# A nanobody at the surface of HopJ

We start with a 123-residue nanobody that rests all three of its CDR loops against our target, the HopJ type III effector protein from Gammaproteobacteria. Every structure and binding effect here is a computed prediction, and none has been measured.

The target sequence: MTLDALIAAIETAPDRVEFDDTQQVIEANYRYTPTGFRNGPLENAPGENAGSCRIFAFARRHGLSESQTLHCFGRFYRQDVLSDPTGEGHRNIRQFMQTGWQEIAFDRDPLTPLAM

The starting nanobody: DVQLVESGGGLVQPGGSLRLSCAASGFTFFISAYGWFRQAPGKEREFIGAINRIGSKTFYAVSEWGRFTISRDNSKNTLYLQMNSLRPEDTAVYYCAASAYFGLKKPEEYEYWGQGTLVTVSS

Here is the predicted structure of the unmutated complex.
């Protein structure tokens, strides 16, 4: 799946977007540098929650809505989190549902475009 | 090294229409957004609107509601600004710009700029 195909899928069929597809597209198009980031009260050290770090950085770069961003987590959001609203797993997903883009901050941009 | 070249500017009568083009070339795969700005004599550069890299999302300055449309031909790597119902106050140099991020409105947030194309609206 290409970068542009993923962006189109997020826009037209977000409920079919899967976590592994999103990660694979990010890794094919960007170099990931482990980076600290904050999500509301959650502090993520460099290297912690790398999957979330990649998705939030990717989504910010492409101006994705909060809903579109959550769908990039695939079944971690749509099944694990939504079927267990009082659970504590997937803390970055649950926190982002509460505070959204306003409380996401990176120490630096963790994604550097790959030369093609 | 991204290069942006505007074209299509010129003299047009009030009420007329004009389509500007911006050809992008070079190392563009990391660009997430293209924008149009304008600068009237004696004024600051003013945001008109922007479009994402696949041409599927646009957003406009509040003041540009309804007269201007941004589109993109990905196969030609070309950005367009369609301007309708032109007024003398639309006289300005029009610039295209590019950024690694979609959603930005300030000139200082865009990394790459064309040299501009002059649009004069006068009878």
């Amino acid at each position: 799946m290409t970068l542009d195909a993923l962006i189109a899928a997020i826009e037209t069929a977000p409920d079919r977007v899967e976590f592994d597809d999103t990660q694979q597209v990010i890794e094919a198009n960007y170099r990931y540098t482990p980076t600290g980031f904050r999500n509301g009260p959650l502090e993520n050290a460099p290297g912690e929650n790398a999957g979330s770090c990649r998705i939030f950085a990717f989504a910010r770069r492409h101006g994705l809505s909060e809903s579109q961003t959550l769908h990039c987590f695939g079944r971690f959001y749509r099944q694990d989190v939504l079927s267990d609203p009082t659970g504590e797993g997937h803390r970055n997903i649950r926190q982002f549902m509460q505070t959204g883009w306003q409380e996401i901050a990176f120490d630096r941009d963790p994604l550097t475009p790959l030369a093609m | 090294d991204v290069q942006l070249v505007e074209s299509g500017g010129g003299l047009v009568q009030p009420g007329g229409s004009l389509r500007l083009s911006c050809a992008a070339s070079g190392f563009t795969f990391f660009i997430s957004a293209y924008g149009w700005f304008r600068q009237a004599p004696g004024k600051e550069r003013e945001f008109i609107g922007a479009i994402n890299r696949i041409g599927s999302k646009t957003f406009y300055a509040v003041s540009e509601w309804g007269r201007f449309t941004i589109s993109r031909d990905n196969s030609k790597n070309t950005l367009y600004l369609q301007m309708n119902s032109l007024r003398p106050e639309d006289t300005a140099v029009y610039y295209c710009a590019a950024s690694a991020y979609f959603g930005l409105k300030k000139p200082e947030e865009y990394e790459y700029w064309g040299q501009g194309t002059l649009v004069t609206v006068s009878s």

Numbering runs sequentially along each chain and follows no antibody scheme. In CDR1, the binder's F27, F29 and F30 lie against the target's tail, P113 to M116. CDR2 meets the target's first helix: binder R53 pairs with D4, I54 rests on D4, I7 and A8, and N52, S56 and K57 gather around E11. In CDR3, Y101 and F102 reach target R61, H62 and D109. This is our first working design, the one a mutant has to beat.

## F29S/A100E

In simulations of the complex, the F29S/A100E mutant is predicted to bind more favorably than the starting design. Binder F29 lies along target P113 to M116, whereas the small serine only grazes target L3. In CDR3, A100 hardly reaches target R61, but the longer, negatively charged glutamate forms a salt bridge with it. Binder K57 also gains a hydrogen bond to target Q68.

The charge pair is a plausible source of the gain, but the substitutions arrive together, so we cannot credit either alone. Both go into the working design.

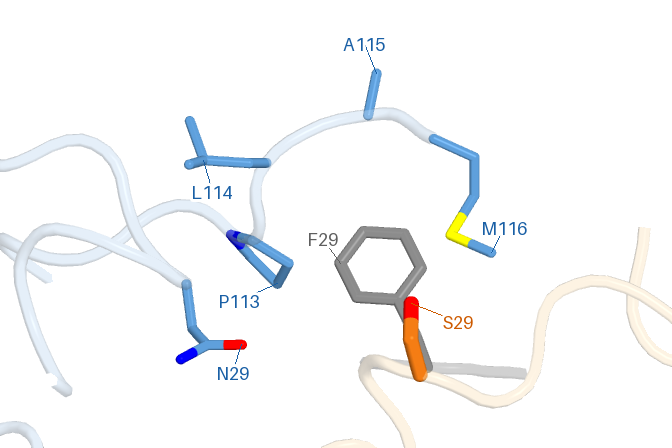
F29S, with the old side chain in gray, the new one in orange, and target N29 and P113 to M116 in blue. Here and below, any dashes link polar atoms that lie close in one sampled model; the text goes by what most predictions agree on, which may be fewer bonds.

## S32D

Now we look at S32D, and the prediction is that it greatly reduces binding. Binder S32 lightly touches target R61 and H62. An aspartate might seem a good partner for that arginine, yet the mutant has no reliable placement on the target. Perhaps there is too little room to accommodate a charged group. We keep serine.

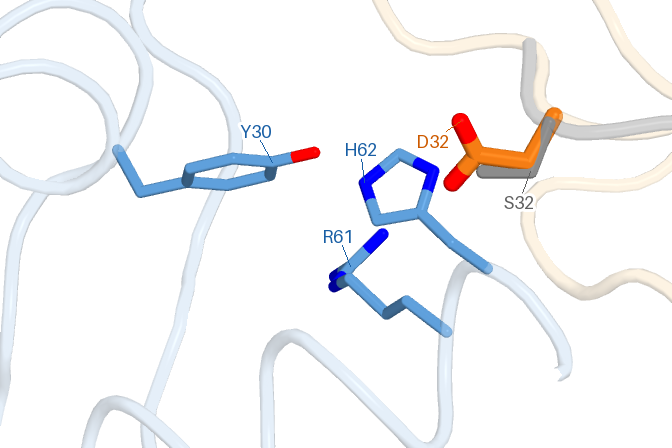
S32D beside target Y30, R61 and H62.

## F102Y

Let's talk about F102Y. It leaves predicted binding about the same. Either ring at this CDR3 position rests on target H62, while the backbone hydrogen-bonds to that of target R61. Tyrosine adds contact with target G63, and binder K57 loses its bond to Q68. The extra hydroxyl seems to bring no net benefit, so F102 stays.

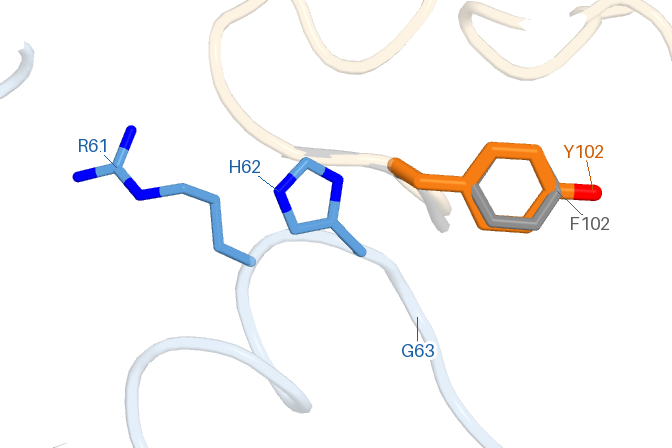
F102Y with target R61, H62 and G63.

## S32Q

The modelled S32Q mutant binds far less favorably than the working design. Where serine fits beside target R61 and H62, glutamine leaves us without a trustworthy model of the complex. Since glutamine is neutral and aspartate is acidic, their shared problem is more likely size than charge.

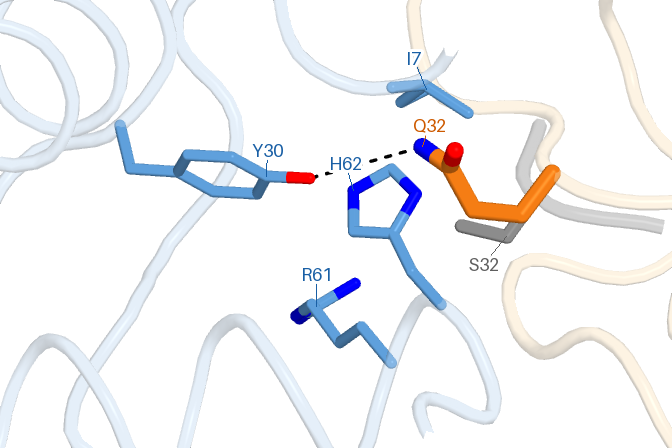
S32Q among target I7, Y30, R61 and H62.

## I54R

For I54R, the predicted call is a large loss of binding. Binder I54 sits on the target helix at D4, I7 and A8. Arginine keeps I7 and A8 and makes a salt bridge with target E11, but gives up D4. Meanwhile, binder R53 loses its contact with target L3, and K57 its bond to Q68. A new charge pair apparently cannot replace the fit of a compact hydrophobic side chain, so we keep I54.

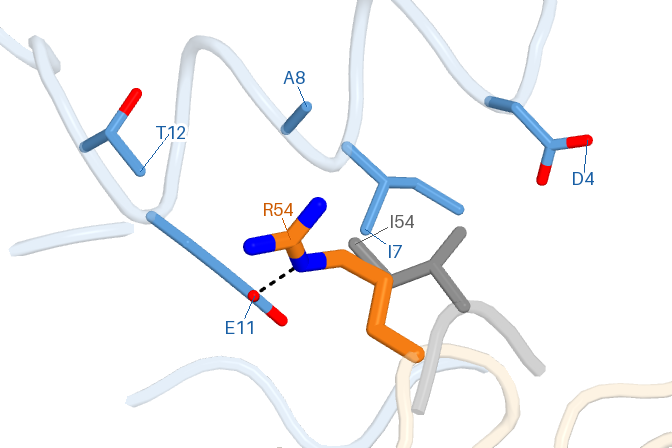
I54R against target D4, I7, A8, E11 and T12.

## Y101I

Let's turn to Y101I. It is predicted to hurt binding. Binder Y101 does two jobs, lying against target R61 and hydrogen-bonding to target D109. Isoleucine still touches R61 but has no hydroxyl for D109. Losing that bond, and perhaps the flat ring, probably explains the cost. Tyrosine stays.

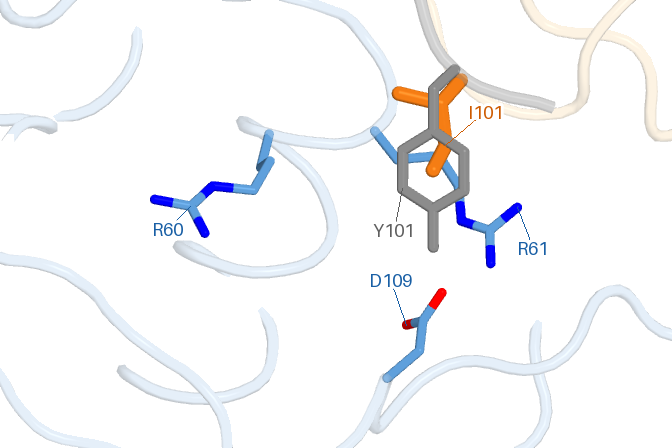
Y101I near target R60, R61 and D109.

## E100F

In simulations, E100F is predicted to bind about as favorably as the working design. Glutamate's salt bridge with target R61 gives way to a backbone hydrogen bond to the same residue. The charge pair therefore seems replaceable in this design, at least by phenylalanine. With nothing gained, we keep E100.

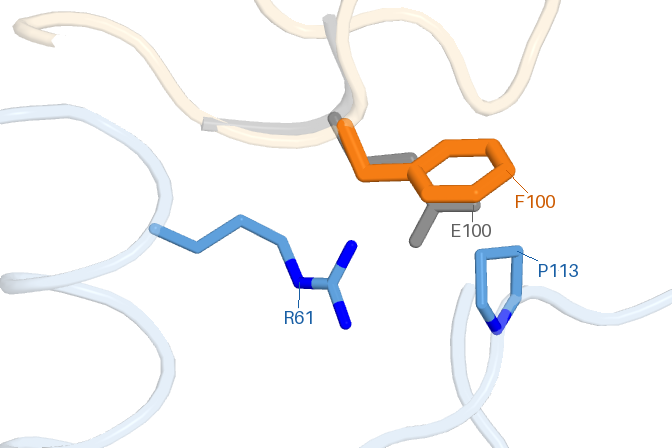
E100F with target R61 and P113.

## Y101D

Next we look at Y101D. The predicted call: it sharply reduces binding. Tyrosine's contacts with target R61 and D109 give way to a complex too uncertain to interpret. Aspartate lacks the ring and would bring negative charge toward target D109, which may be why it fares worse than isoleucine.

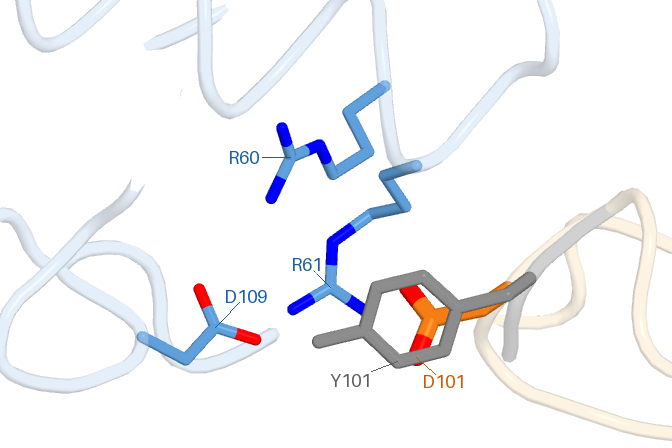
Y101D alongside target R60, R61 and D109.

## R53Y

Let's consider R53Y. It badly hurts predicted binding. Binder R53 lays its long side chain against target L3 and I7 and forms a salt bridge with D4. Tyrosine offers a hydrophobic surface but no positive charge, and no convincing bound arrangement emerges. That suggests the charge matters, and we keep arginine.

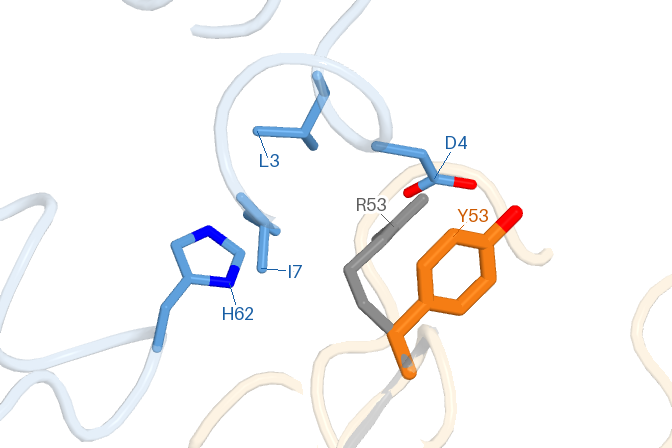
R53Y laid onto the working design's pose, with target L3, D4, I7 and H62.

## E108A

The modelled E108A mutant binds about as well as the working design. Although this binder position belongs to CDR3, neither glutamate nor alanine makes lasting contact with the target, so there is presumably little to gain or lose. We leave E108 in place.

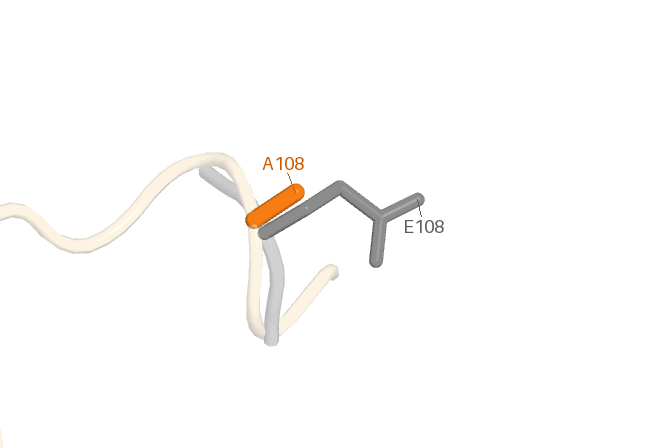
E108A, with no target residue close enough to draw.

## R53N

With R53N, the prediction is much weaker binding. The nanobody's position becomes uncertain, so we can only reason from the old contacts. Asparagine is polar, but it is short and uncharged, and probably replaces neither arginine's salt bridge to target D4 nor its reach across L3 and I7.

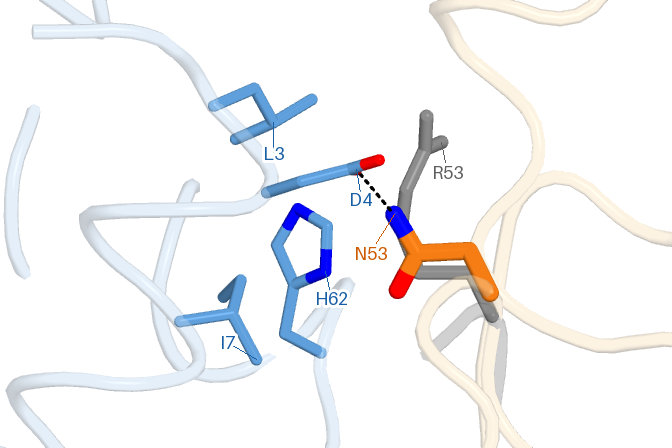
R53N near target L3, D4, I7 and H62.

## R53V/K57I

Let's talk about R53V/K57I. It is expected to hurt binding severely. Two positive CDR2 side chains become branched hydrophobic ones, removing the groups that let R53 pair with target D4 and let K57, which lies against target E11, hydrogen-bond to Q68. The mutant cannot be placed with confidence. Losing R53 could be enough, so we cannot judge K57I separately, and we take neither forward.

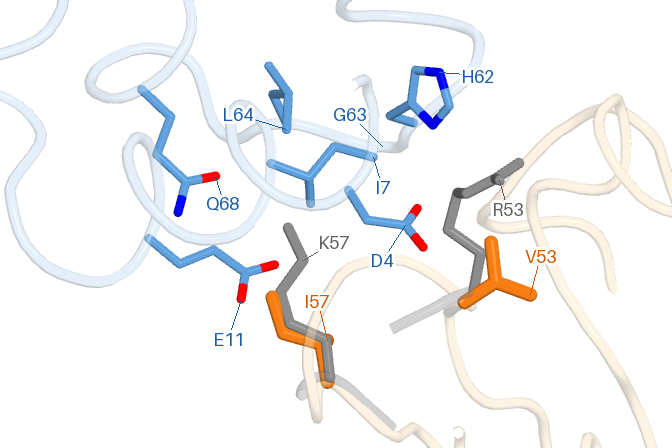
R53V/K57I laid onto the working design's pose, with target residues including D4, I7, E11 and Q68.

## E109D

In the modelled complex, E109D binds about as favorably as the working design. This is the binder's residue 109, in CDR3, distinct from the target's D109. The substitution shortens the side chain and keeps its charge, and neither version steadily touches the target. E109 stays.

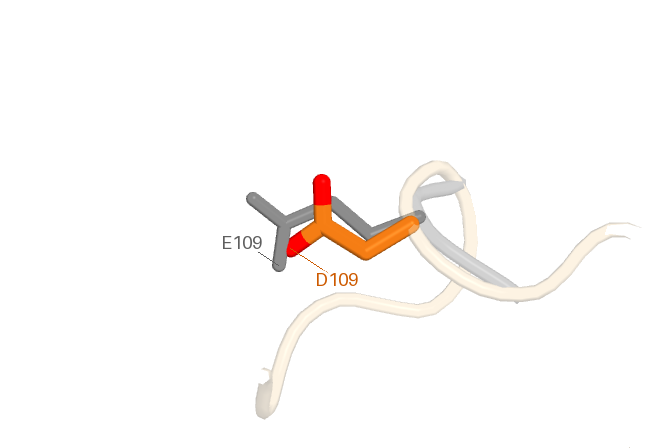
Binder substitution E109D, with no target residue near enough to show.

## Y101P

Now for Y101P, where the predicted call is a steep drop in binding. No dependable bound structure emerges. Proline cannot reproduce tyrosine's reach to target R61 and D109. It also constrains the backbone, which could disturb the hydrogen bond from neighboring binder F102 to target R61.

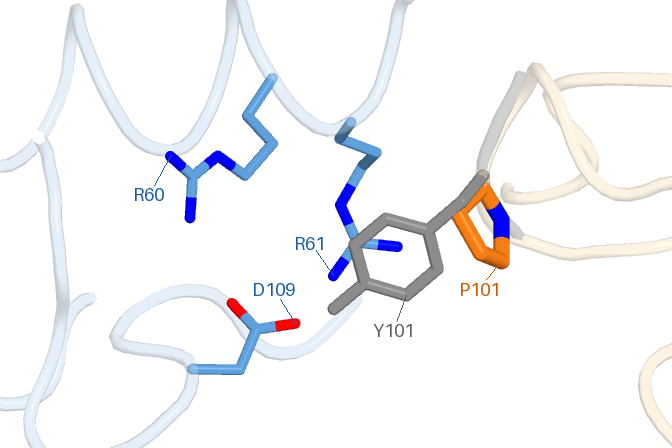
Y101P beside target R60, R61 and D109.

## R53P

Let's take R53P. It greatly weakens predicted binding and leaves the nanobody's placement unresolved. Proline has neither arginine's charge for target D4 nor its length for L3 and I7. It may also distort CDR2, but the similar results with tyrosine and asparagine make losing arginine the simpler explanation.

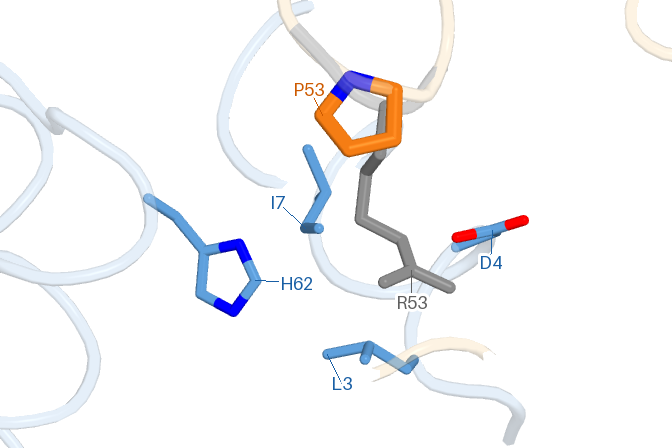
R53P laid onto the working design's pose, with target L3, D4, I7 and H62.

## I31P

In simulations, I31P is predicted to bind far more favorably than the working design. Binder I31 has no stable target contact, and proline only brushes target M116, so the interesting changes are around it. Binder V2, in the framework, now rests on M116, and binder T28 makes a backbone-to-backbone hydrogen bond with that same residue. Binder S29 gains a hydrogen bond to target N29, while K57 loses its bond to target Q68.

Proline may hold CDR1 in a shape that presents its neighbors to the target. I31P joins F29S/A100E in the working design.

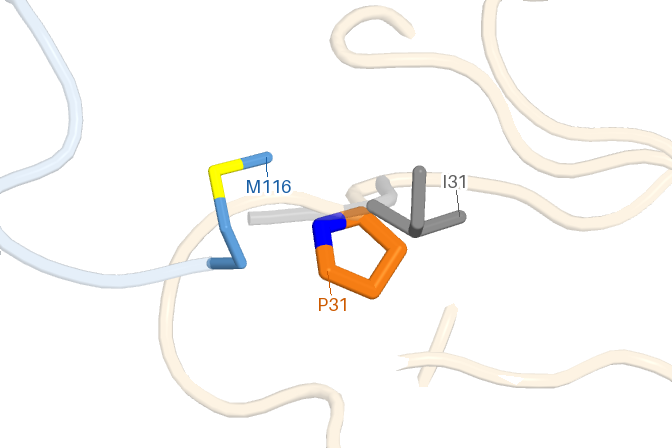
I31P next to target M116.

## T28R/R53W

We look next at T28R/R53W, and the prediction is a large reduction in binding. Binder T28 holds target M116 through its backbone, which arginine could in principle also do, but tryptophan cannot replace R53's salt bridge with target D4. The modelled complex is too uncertain to show new contacts. Earlier mutants make R53W the likelier cause, though we have not isolated it, and we keep neither substitution.

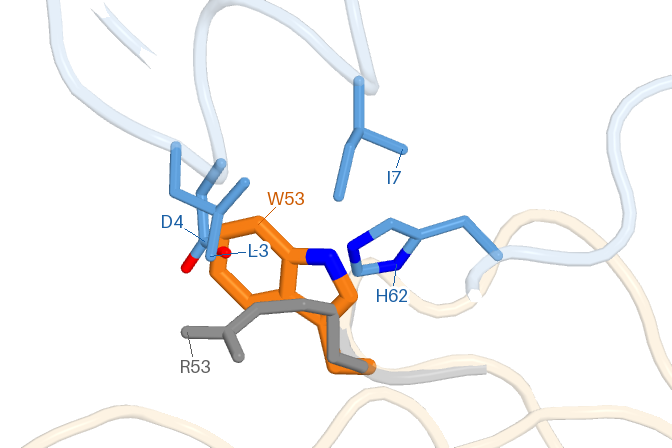
R53W laid onto the working design's pose, with target L3, D4, I7 and H62.

## E100L

Let's talk about E100L. It is predicted to hurt binding greatly. In the working design, E100 touches target R61 and P113 and forms a salt bridge with R61, despite the nearby negative charge of target D109. Leucine makes only a backbone hydrogen bond to R61. Farther away, binder V2 loses target M116, S29 loses its bond to target N29, and F30 loses its backbone bond to target A115.

Remember that phenylalanine gives up the same salt bridge at no clear cost, in the design without I31P. The difference could lie in side-chain shape or in the altered CDR1, and the contacts don't settle which. We keep E100.

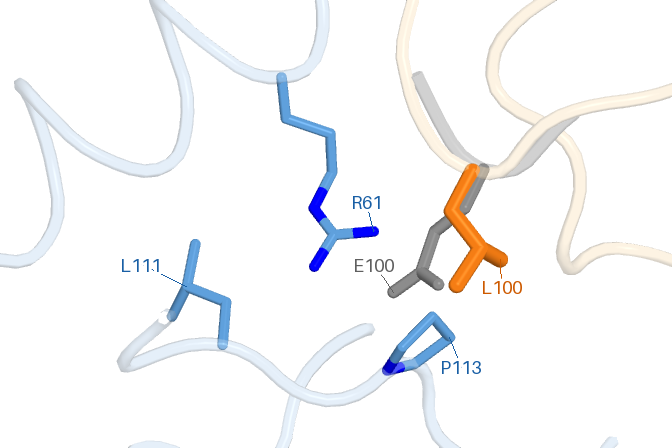
E100L with target R61, L111 and P113.

## F29S/I31P/A100E

The best design overall carries F29S/I31P/A100E. It is predicted to bind far better than the starting nanobody, and its interface is modelled with confidence.

Its sequence: DVQLVESGGGLVQPGGSLRLSCAASGFTSFPSAYGWFRQAPGKEREFIGAINRIGSKTFYAVSEWGRFTISRDNSKNTLYLQMNSLRPEDTAVYYCAASEYFGLKKPEEYEYWGQGTLVTVSS

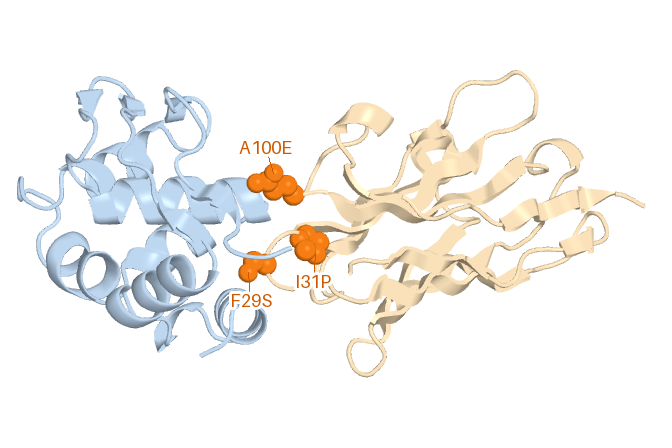
The whole final complex, with the target in pale blue, the binder in pale orange and the F29S/I31P/A100E side chains as orange spheres.

So what does HopJ want from a binder? Along its first helix, the predictions favor a long, positive arginine at binder position 53 and a compact, hydrophobic isoleucine at 54, with N52 and S56 supplying hydrogen bonds to target E11. Around target R61 and H62, they favor a small serine at binder position 32 and a tyrosine at 101 that reaches target D109. Phenylalanine and tyrosine serve about equally at 102. Glutamate is the supported choice at 100, though phenylalanine matches it before I31P is added.

At the target's tail, the predictions favor proline at binder position 31, apparently to shape a loop in which T28 and F30 make backbone hydrogen bonds and S29 reaches target N29.

They argue against enlarging binder S32, replacing R53 or Y101, and putting arginine at 54 or leucine at 100. The substitutions at binder positions 108 and 109, which lack steady contact with the target, offer no predicted gain.